Substitutions in a minibinder against a Microbacterium META domain-containing protein

The target was a META domain-containing protein from Microbacterium, possibly a single domain of it.

Target sequence: MGLALAGCASGAGSEDDASSVVGTWQSSEANEPYLSFDDDGTFDGNDGCNGLSGQYEQDGDTVTVTFSASTLRGCEGVDTWLSELSTIEVGDASLEIYDSSGELLGSLARDD

Starting minibinder: DSNGPPYNGMELWFQNKKGDKMTVEILNLPGSDYHYFIIKDGKVIYESSVPKSKASFKSLVEKVQKFFEKAAKENKKVEAEDVIKLLQ

Structure prediction before any mutation:
């Protein structure tokens, strides 16, 4: 009695699609901050007050961004935390948004 | 909807893959001139103005955007003098 099953499901999963950041992600907050990522490496969005745009690179589940432009409006009472974005951790249904010091700023949900 | 006034200006960021950085702010405030600032390492290193009779706000923004995009694609540094000449 003794055929060992070599446990031979080679479990080299091809990574099933690393969750792509392409698409639109938004907050349920008032003023509806959002980011929209295009498959050409660009993004645009709004932090609840000002428009934002720039470029991104995705490496696995981590996205880094480089801003290229922002509007300069004043908006009383709006928390514009999304404008401090530096890196993003991409999940299946949400993005976790971090500043340049690695502090969590907030999250955005995938737009259905 | 924003609660603020319409555009008071634009902030434009340059960064290349080497990590060279520069920011330009162009303000569209009441008066006869647009005002602009060149910012490096968090400090204003130059400021000046452009008469509104000489250029539209959009044209100034587009000049800087196109210049920054080209320099970034070529992985080249931007000097303050480049921006000053561009906005003259």
């Amino acid at each position: 009695m003794g055929l060992a099953l070599a446990g031979c499901a080679s479990g080299a999963g091809s990574e099933d699609d690393a969750s792509s950041v392409v698409g639109t992600w938004q907050s349920s907050e008032a003023n509806e901050p959002y980011l929209s990522f295009d498959d050409d490496g660009t993004f645009d969005g709004n932090d609840g007050c000002n428009g934002l745009s720039g470029q991104y690179e995705q490496d696995g589940d981590t996205v880094t961004v480089t801003f290229s432009a922002s509007t300069l409006r004043g908006c009383e009472g709006v928390d514009t935390w999304l404008s401090e974005l530096s890196t993003i951790e991409v999940g299946d249904a949400s993005l976790e948004i971090y500043d340049s010091s690695g502090e969590l700023l907030g999250s955005l949900a995938r737009d259905d | 909807d924003s609660n603020g006034p319409p555009y008071n200006g634009m902030e434009l960021w340059f960064q290349n893959k080497k990590g060279d950085k520069m920011t330009v702010e162009i303000l569209n405030l009441p008066g006869s001139d647009y005002h602009y600032f060149i910012i490096k390492d968090g400090k204003v290193i130059y400021e000046s103005s452009v008469p509104k009779s000489k250029a539209s706000f959009k044209s100034l923004v587009e000049k800087v955007q196109k210049f920054f995009e080209k320099a970034a694609k070529e992985n080249k540094k931007v000097e303050a003098e480049d921006v000053i000449k561009l906005l003259q």

Every structure and effect described here came from computational prediction, and none was confirmed by experiment.

The first mutant was Glu11Arg + Trp13Arg, in the binder's first strand. Glu11 had paired backbone to backbone with target Ser70 and leaned on Leu72, while Trp13 had paired with target Ser68 and covered Phe67 through Ser70. The predicted effect was positive, and this mutant became the reference. The binder shifted, keeping both backbone hydrogen bonds, and Arg13 covered only target Phe67 and Ser68. These contacts did not explain the gain.

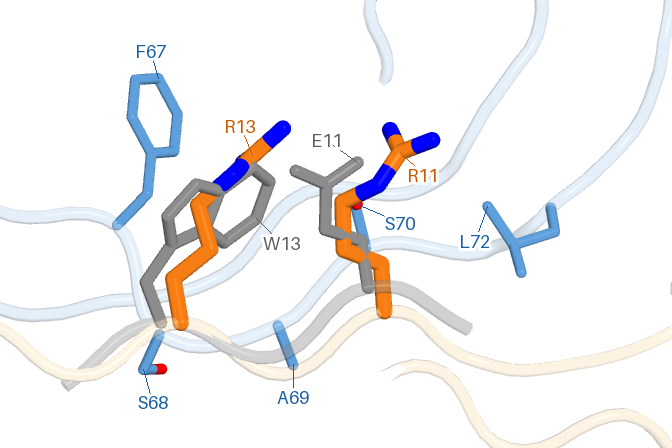
Glu11Arg and Trp13Arg beside target Phe67 to Ser70 and Leu72, with old side chains gray, new ones orange and target residues blue. The close-ups each come from a single predicted structure, whose polar contacts are dashed; only those that persist from model to model count as bonds in the text.

Arg11Trp + Arg13Met + Lys17Tyr + Glu25Ala replaced both arginines, a loop lysine that grazed target Glu57, and a second-strand glutamate resting on target Leu72. This mutant was expected to be a much weaker binder. It had no reliable docked position, so the loss could not be traced to any one substitution.

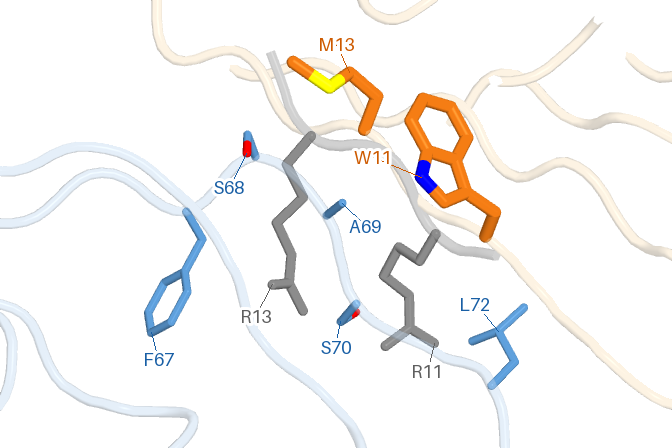
Arg11Trp and Arg13Met, overlaid on the reference pose, near target Phe67 to Ser70 and Leu72.

Arg11Lys + Arg13His + Glu25Asn + Leu27Ile again changed the arginines paired with target Ser70 and Ser68, plus two second-strand residues at target Leu72. It underperformed in silico. The contacts hardly changed, apart from His13 reaching target Ala69, and offered no clear reason.

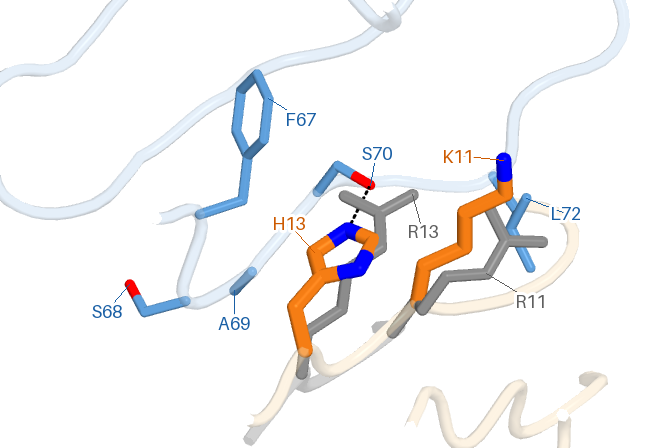
Arg11Lys and Arg13His alongside target Phe67 to Ser70 and Leu72.

Pro6Tyr altered the binder's N-terminal loop, where the proline backbone had hydrogen-bonded to target Arg73. The substitution was computed to be unfavorable. Tyr6 found no lasting contact, suggesting that proline's rigid ring had helped position the loop.

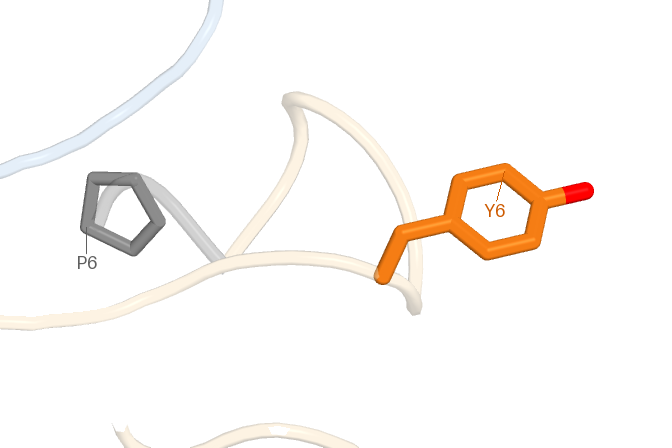
Pro6Tyr, with the old binder overlaid on the new pose and no target residue close enough to draw.

Arg11Trp + Glu25Trp put large aromatic rings at two strand positions that had rested on target Leu72. The predicted effect was strongly negative. The binder could not be placed with confidence. Crowding around Leu72 was a plausible cause, although neither tryptophan was tried alone.

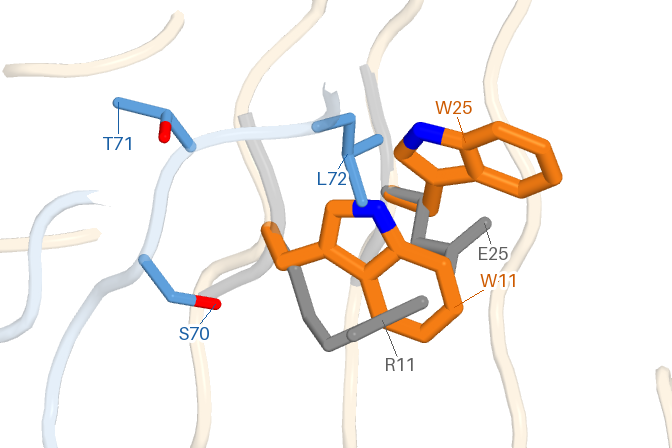
Arg11Trp and Glu25Trp, overlaid on the reference pose, by target Ser70, Thr71 and Leu72.

Pro6Ser + Tyr7Ala + Arg11Ala + Gln65Met changed loop residues at target Arg73 and Thr71, the arginine over target Leu72, and a helix residue skimming target Ala69. A weaker binder was expected. Its placement was uncertain, perhaps because several neighboring supports had been trimmed at once.

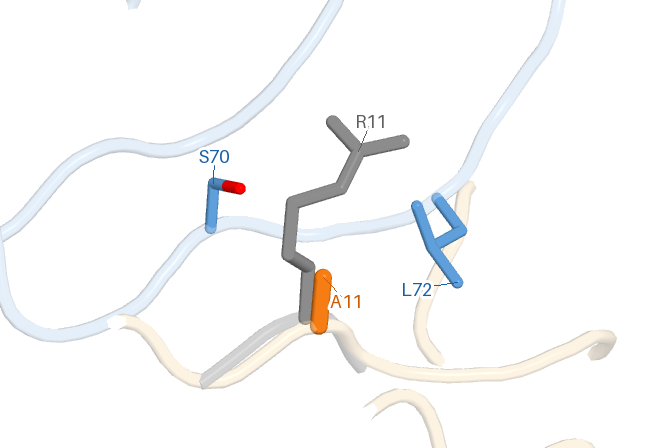
Arg11Ala, overlaid on the reference pose, near target Ser70 and Leu72.

Tyr7Phe removed the hydroxyl from a loop ring that had lain against target Thr71. This mutant outperformed the reference in silico by a wide margin and replaced it. Phe7 only brushed target Leu72 and Arg73, but the binder shifted. Its Leu12 now met target Phe67, its Arg13 formed a salt bridge with target Glu84, and its Gln15 hydrogen-bonded to the backbone of target Val65. The benefit probably came from this reseating of the strand.

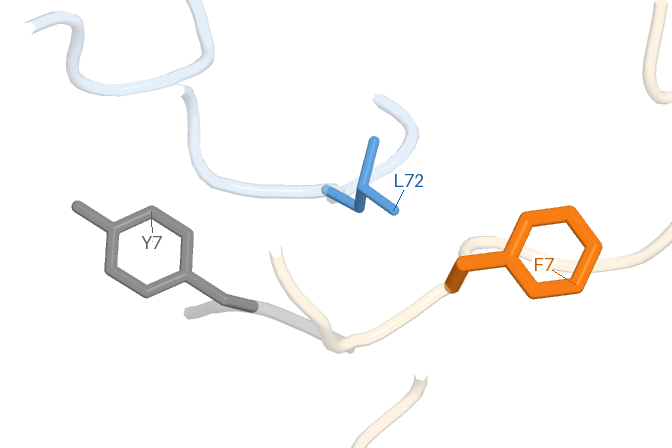
Tyr7Phe near target Leu72, with the old binder overlaid on the new pose.

Phe7Ile exchanged that ring, in light contact with target Leu72 and Arg73, for a branched aliphatic side chain. It was computed to be highly unfavorable. Ile7 settled against target Thr71 and Arg73, and the newly acquired contacts of binder Leu12, Arg13 and Gln15 disappeared. Closer packing in the loop apparently came at the expense of more valuable interactions along the strand.

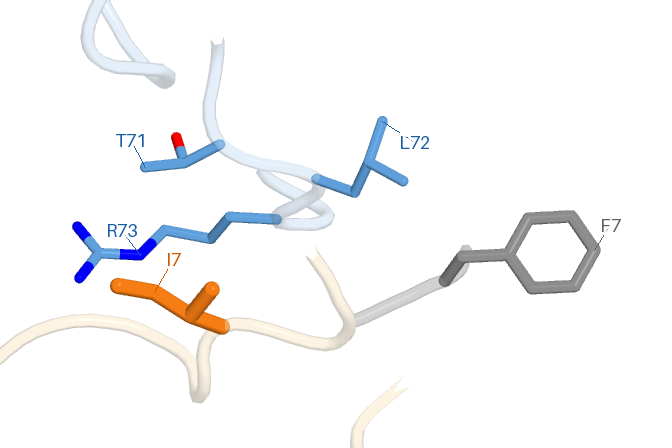
Phe7Ile by target Thr71, Leu72 and Arg73, with the old binder overlaid on the new pose.

Arg13Ala + Gln15Asp + Glu69Ala + Ala72Val involved the binder's first strand and helix. Arg13 had bridged to target Glu84, and Gln15 had hydrogen-bonded to target Val65, Thr66 and Ser86. In the helix, Glu69 had touched target Gln55 and Phe67, and Ala72 had touched target Thr66. The mutant was expected to be a far weaker binder. The pose moved, the salt bridge and the hydrogen bonds of position 15 vanished, and both helix positions disengaged. Any of these losses could have contributed.

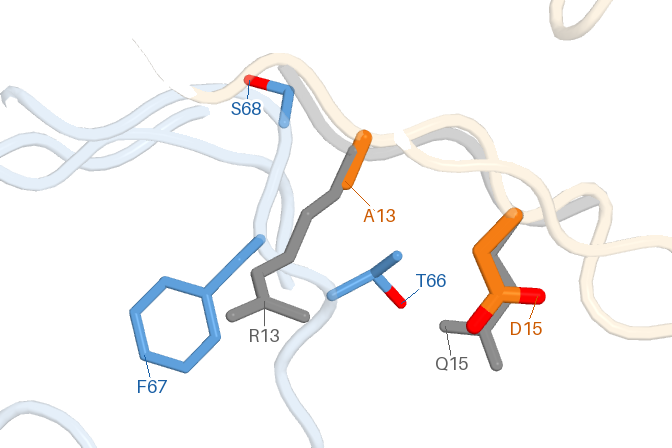
Arg13Ala and Gln15Asp near target Thr66, Phe67 and Ser68, with the old binder overlaid on the new pose.

Pro6Glu + Leu12Val + Arg13Met + Phe68Leu changed the loop proline near target Arg73, the arginine bridging to target Glu84, and the strand leucine and helix phenylalanine that both lay on target Phe67. It underperformed severely in silico. In the shifted complex, neither Val12 nor Leu68 reached Phe67, uncharged Met13 could form no salt bridge, and binder Gln15 lost its hydrogen bonds. The smaller hydrophobic side chains may have been too short to hold the binder in place.

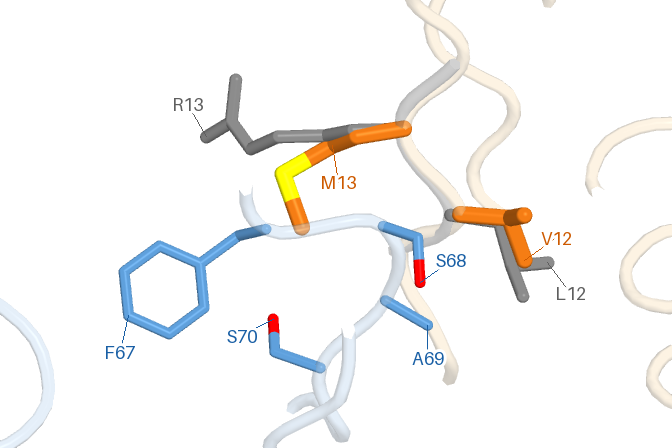
Leu12Val and Arg13Met beside target Phe67 to Ser70, with the old binder overlaid on the new pose.

Gly4Tyr + Phe7Tyr + Leu60Ala + Glu69Thr combined two loop and two helix substitutions. Gly4 and Leu60 had made no persistent target contact, Phe7 had brushed target Leu72 and Arg73, and Glu69 had lain on target Gln55 and Phe67. The combination was computed to be favorable and became the reference. Tyr4 reached target Glu76, Tyr7 and Thr69 kept their predecessors' contacts, and Ala60 stayed clear of the target. Binder Asn8 and Glu25 let go of target Leu72. The added ring, or a less charged neighbor for Phe67, may have helped, but neither was isolated. Tyrosine at position 7 was evidently compatible with the reseated strand.

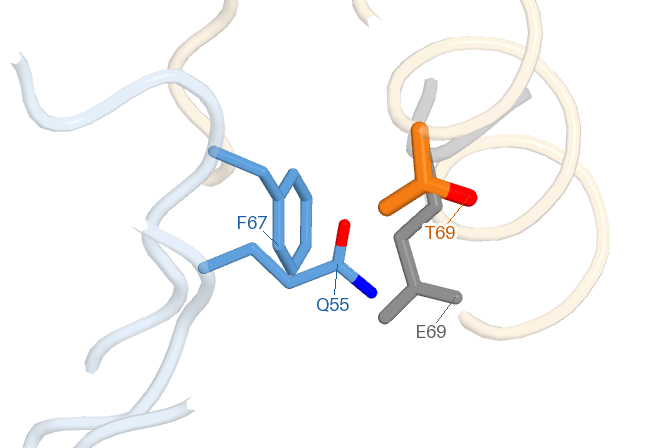
Glu69Thr next to target Gln55 and Phe67.

Asn3Lys + Met10Phe + Leu12Phe + Thr69Asn changed a free loop residue, the strand methionine spanning target Ala69 to Thr71, the leucine on target Phe67 and Ala69, and the helix threonine on target Gln55 and Phe67. The predicted effect was sharply negative. No dependable complex emerged, possibly because two rigid rings together overfilled the space around target Ala69.

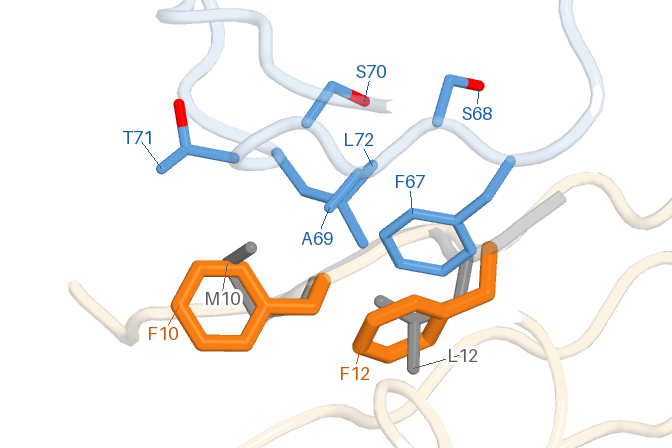
Met10Phe and Leu12Phe, overlaid on the reference pose, along target Phe67 to Leu72.

Gln15Ser shortened a first-strand residue that had rested on target Thr64, paired with the Thr66 backbone, and hydrogen-bonded to Val65 and Ser86. The result was expected to be a much weaker binder. Of those contacts, Ser15 kept only the backbone pairing. Serine is also polar, but it presumably lacked the reach of glutamine's amide.

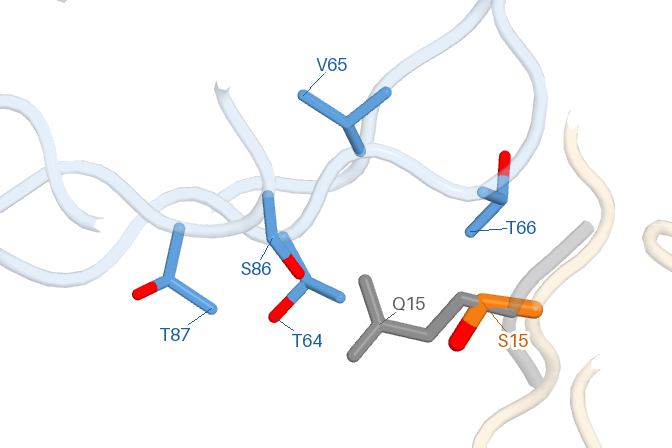
Gln15Ser among target Thr64, Val65, Thr66, Ser86 and Thr87.

Met10Arg + Ala72Val altered the strand methionine lying over target Ala69 to Thr71 and the helix alanine against target Thr66. The pair was computed to be very unfavorable. The binder had no convincing placement. A charge on this uncharged patch or extra bulk beneath the helix could have been responsible.

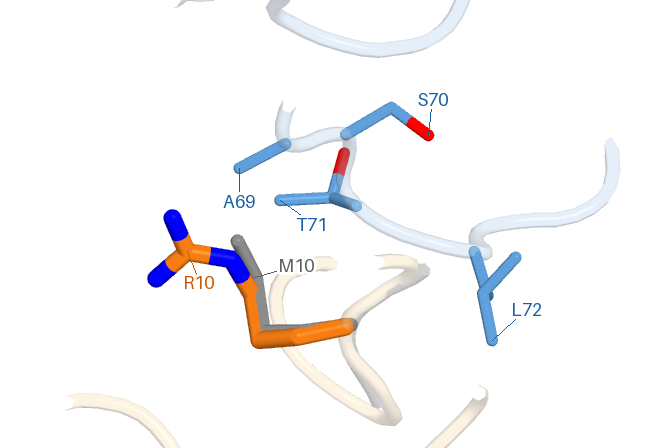
Met10Arg, overlaid on the reference pose, by target Ala69 to Leu72.

Tyr7Met + Arg11Gly + Leu12Tyr + Arg13Gln replaced the loop tyrosine near target Leu72 and Arg73, the strand leucine on target Phe67 and Ala69, and both arginines, each of which now bridged to target Glu84. This mutant underperformed the reference in silico. Met7 lay on target Thr71 and Arg73, Tyr12 kept leucine's partners, and the backbone pairing survived. Gln13 hydrogen-bonded to target Ser68 and Ser83, which probably did not make up for the lost charge pairing.

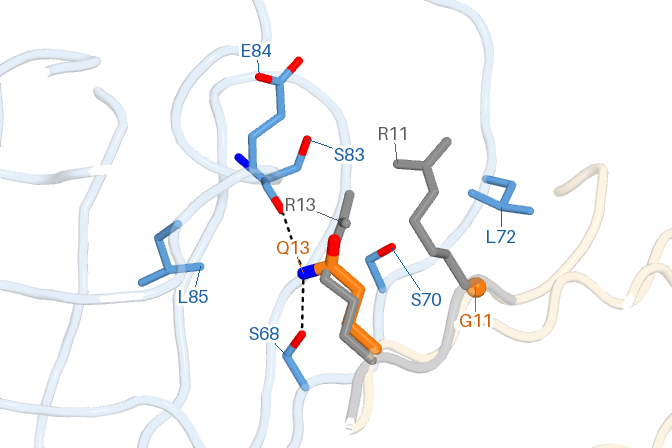
Arg11Gly and Arg13Gln near target Ser68, Ser70, Leu72, Ser83 and Glu84.

Asp1Glu + Met10Asp + Leu12Phe + Ala72Val changed the N-terminal aspartate, close to the like charge of target Glu76, the two hydrophobic strand residues meeting at target Ala69, and the helix alanine on target Thr66. The predicted effect was strongly negative. The binder docked differently, with Glu1 and Asp10 off the target, Phe12 displaced to target Thr71, and Val72 on target Thr66 and Phe67. A short, charged aspartate was probably a poor stand-in for methionine, though the other substitutions may have shared the blame.

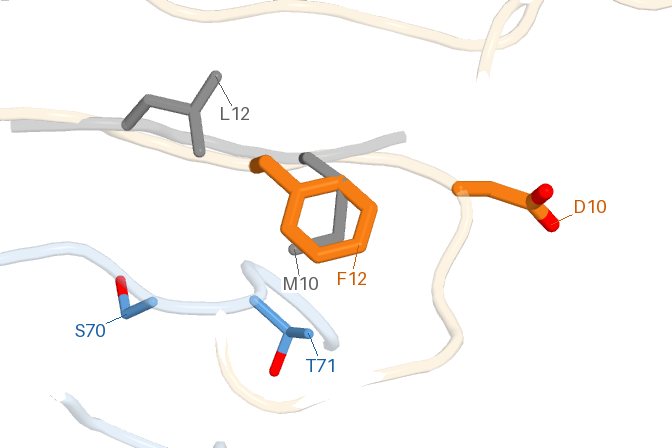
Met10Asp and Leu12Phe near target Ser70 and Thr71, with the old binder overlaid on the new pose.

Phe14Gln made a polar residue of a first-strand phenylalanine that had only grazed target Thr66. The predicted effect was essentially neutral, and the reference was kept. Gln14 made the same marginal contact, suggesting that this side chain contributed little to the interface.

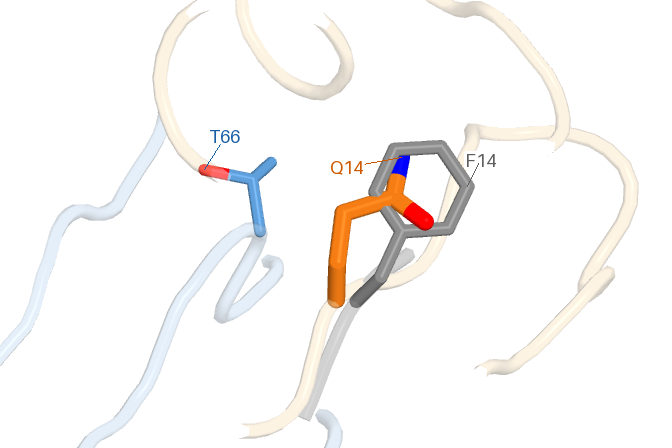
Phe14Gln beside target Thr66.

Met10Val put a short, branched residue where the binder's methionine had stretched across target Ala69, Ser70 and Thr71. It underperformed badly in silico. No trustworthy binding mode remained. Valine is hydrophobic and suits strands, so the likely problem was its shape and limited reach.

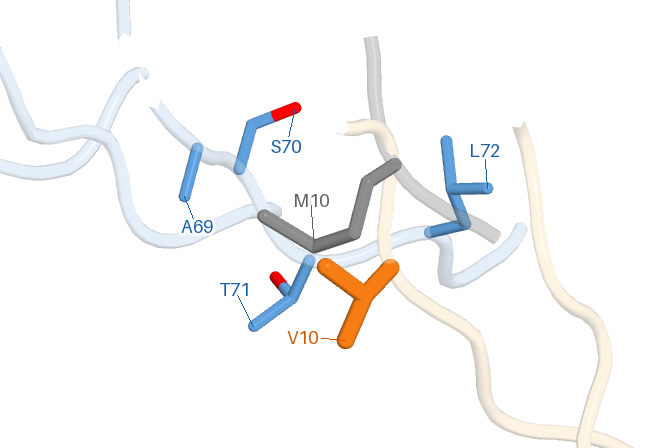
Met10Val by target Ala69 to Leu72.

Met10Phe + Gln15Asn changed the same methionine and the glutamine that engaged target Thr64 to Thr66 and Ser86. The mutant was expected to be a weaker binder. Phe10 covered target Ser70 and Thr71 but missed Ala69. Asn15 kept hydrogen bonds to target Val65, Thr66 and Ser86 but no longer lay on Thr64, and binder Thr69 left target Phe67. Each replacement seemed to do only part of the original's job.

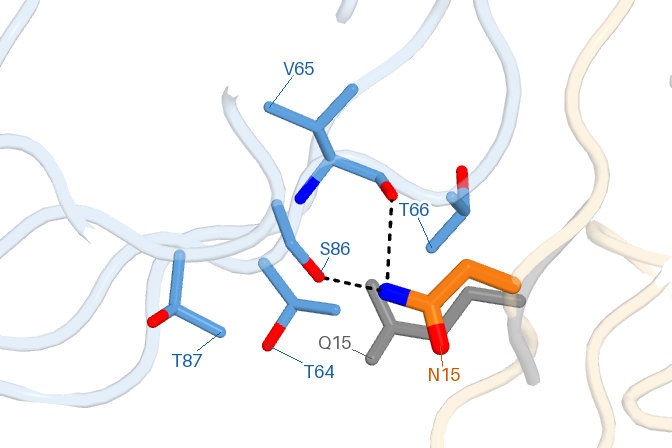
Gln15Asn among target Thr64, Val65, Thr66, Ser86 and Thr87.

The best design overall was the reference reached with Gly4Tyr + Phe7Tyr + Leu60Ala + Glu69Thr. Its net changes from the start were Gly4Tyr + Glu11Arg + Trp13Arg + Leu60Ala + Glu69Thr. It was expected to be a much stronger binder than the starting design, and its interface was predicted with confidence.

Final sequence: DSNYPPYNGMRLRFQNKKGDKMTVEILNLPGSDYHYFIIKDGKVIYESSVPKSKASFKSAVEKVQKFFTKAAKENKKVEAEDVIKLLQ

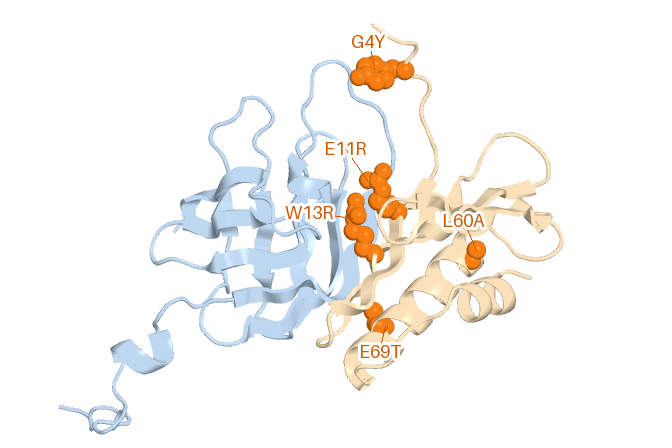
The whole final complex, with the target pale blue, the binder pale orange and side chains that differ from the start as orange spheres.

For this target, the predictions favored a binder strand whose positions 9, 11, 13 and 15 paired with the backbones of target Leu72, Ser70, Ser68 and Thr66. The clearest side-chain preferences were a long, flexible methionine at position 10 over target Ala69 to Thr71, and a glutamine at 15 that could reach target Val65 and Ser86. With less direct evidence, they also favored arginines at 11 and 13 facing target Glu84, and Leu12 and the helix residue Phe68 against target Phe67. In the loop they preferred proline at 6 and an aromatic ring at 7, while position 14 tolerated a polar replacement.

The predictions argued against shortening positions 10 or 15 and against isoleucine at 7. Mutants with a charge at 10, tryptophan at 11, phenylalanine at 12 or valine at binder position 72 also fared poorly, although those substitutions were only tried alongside others.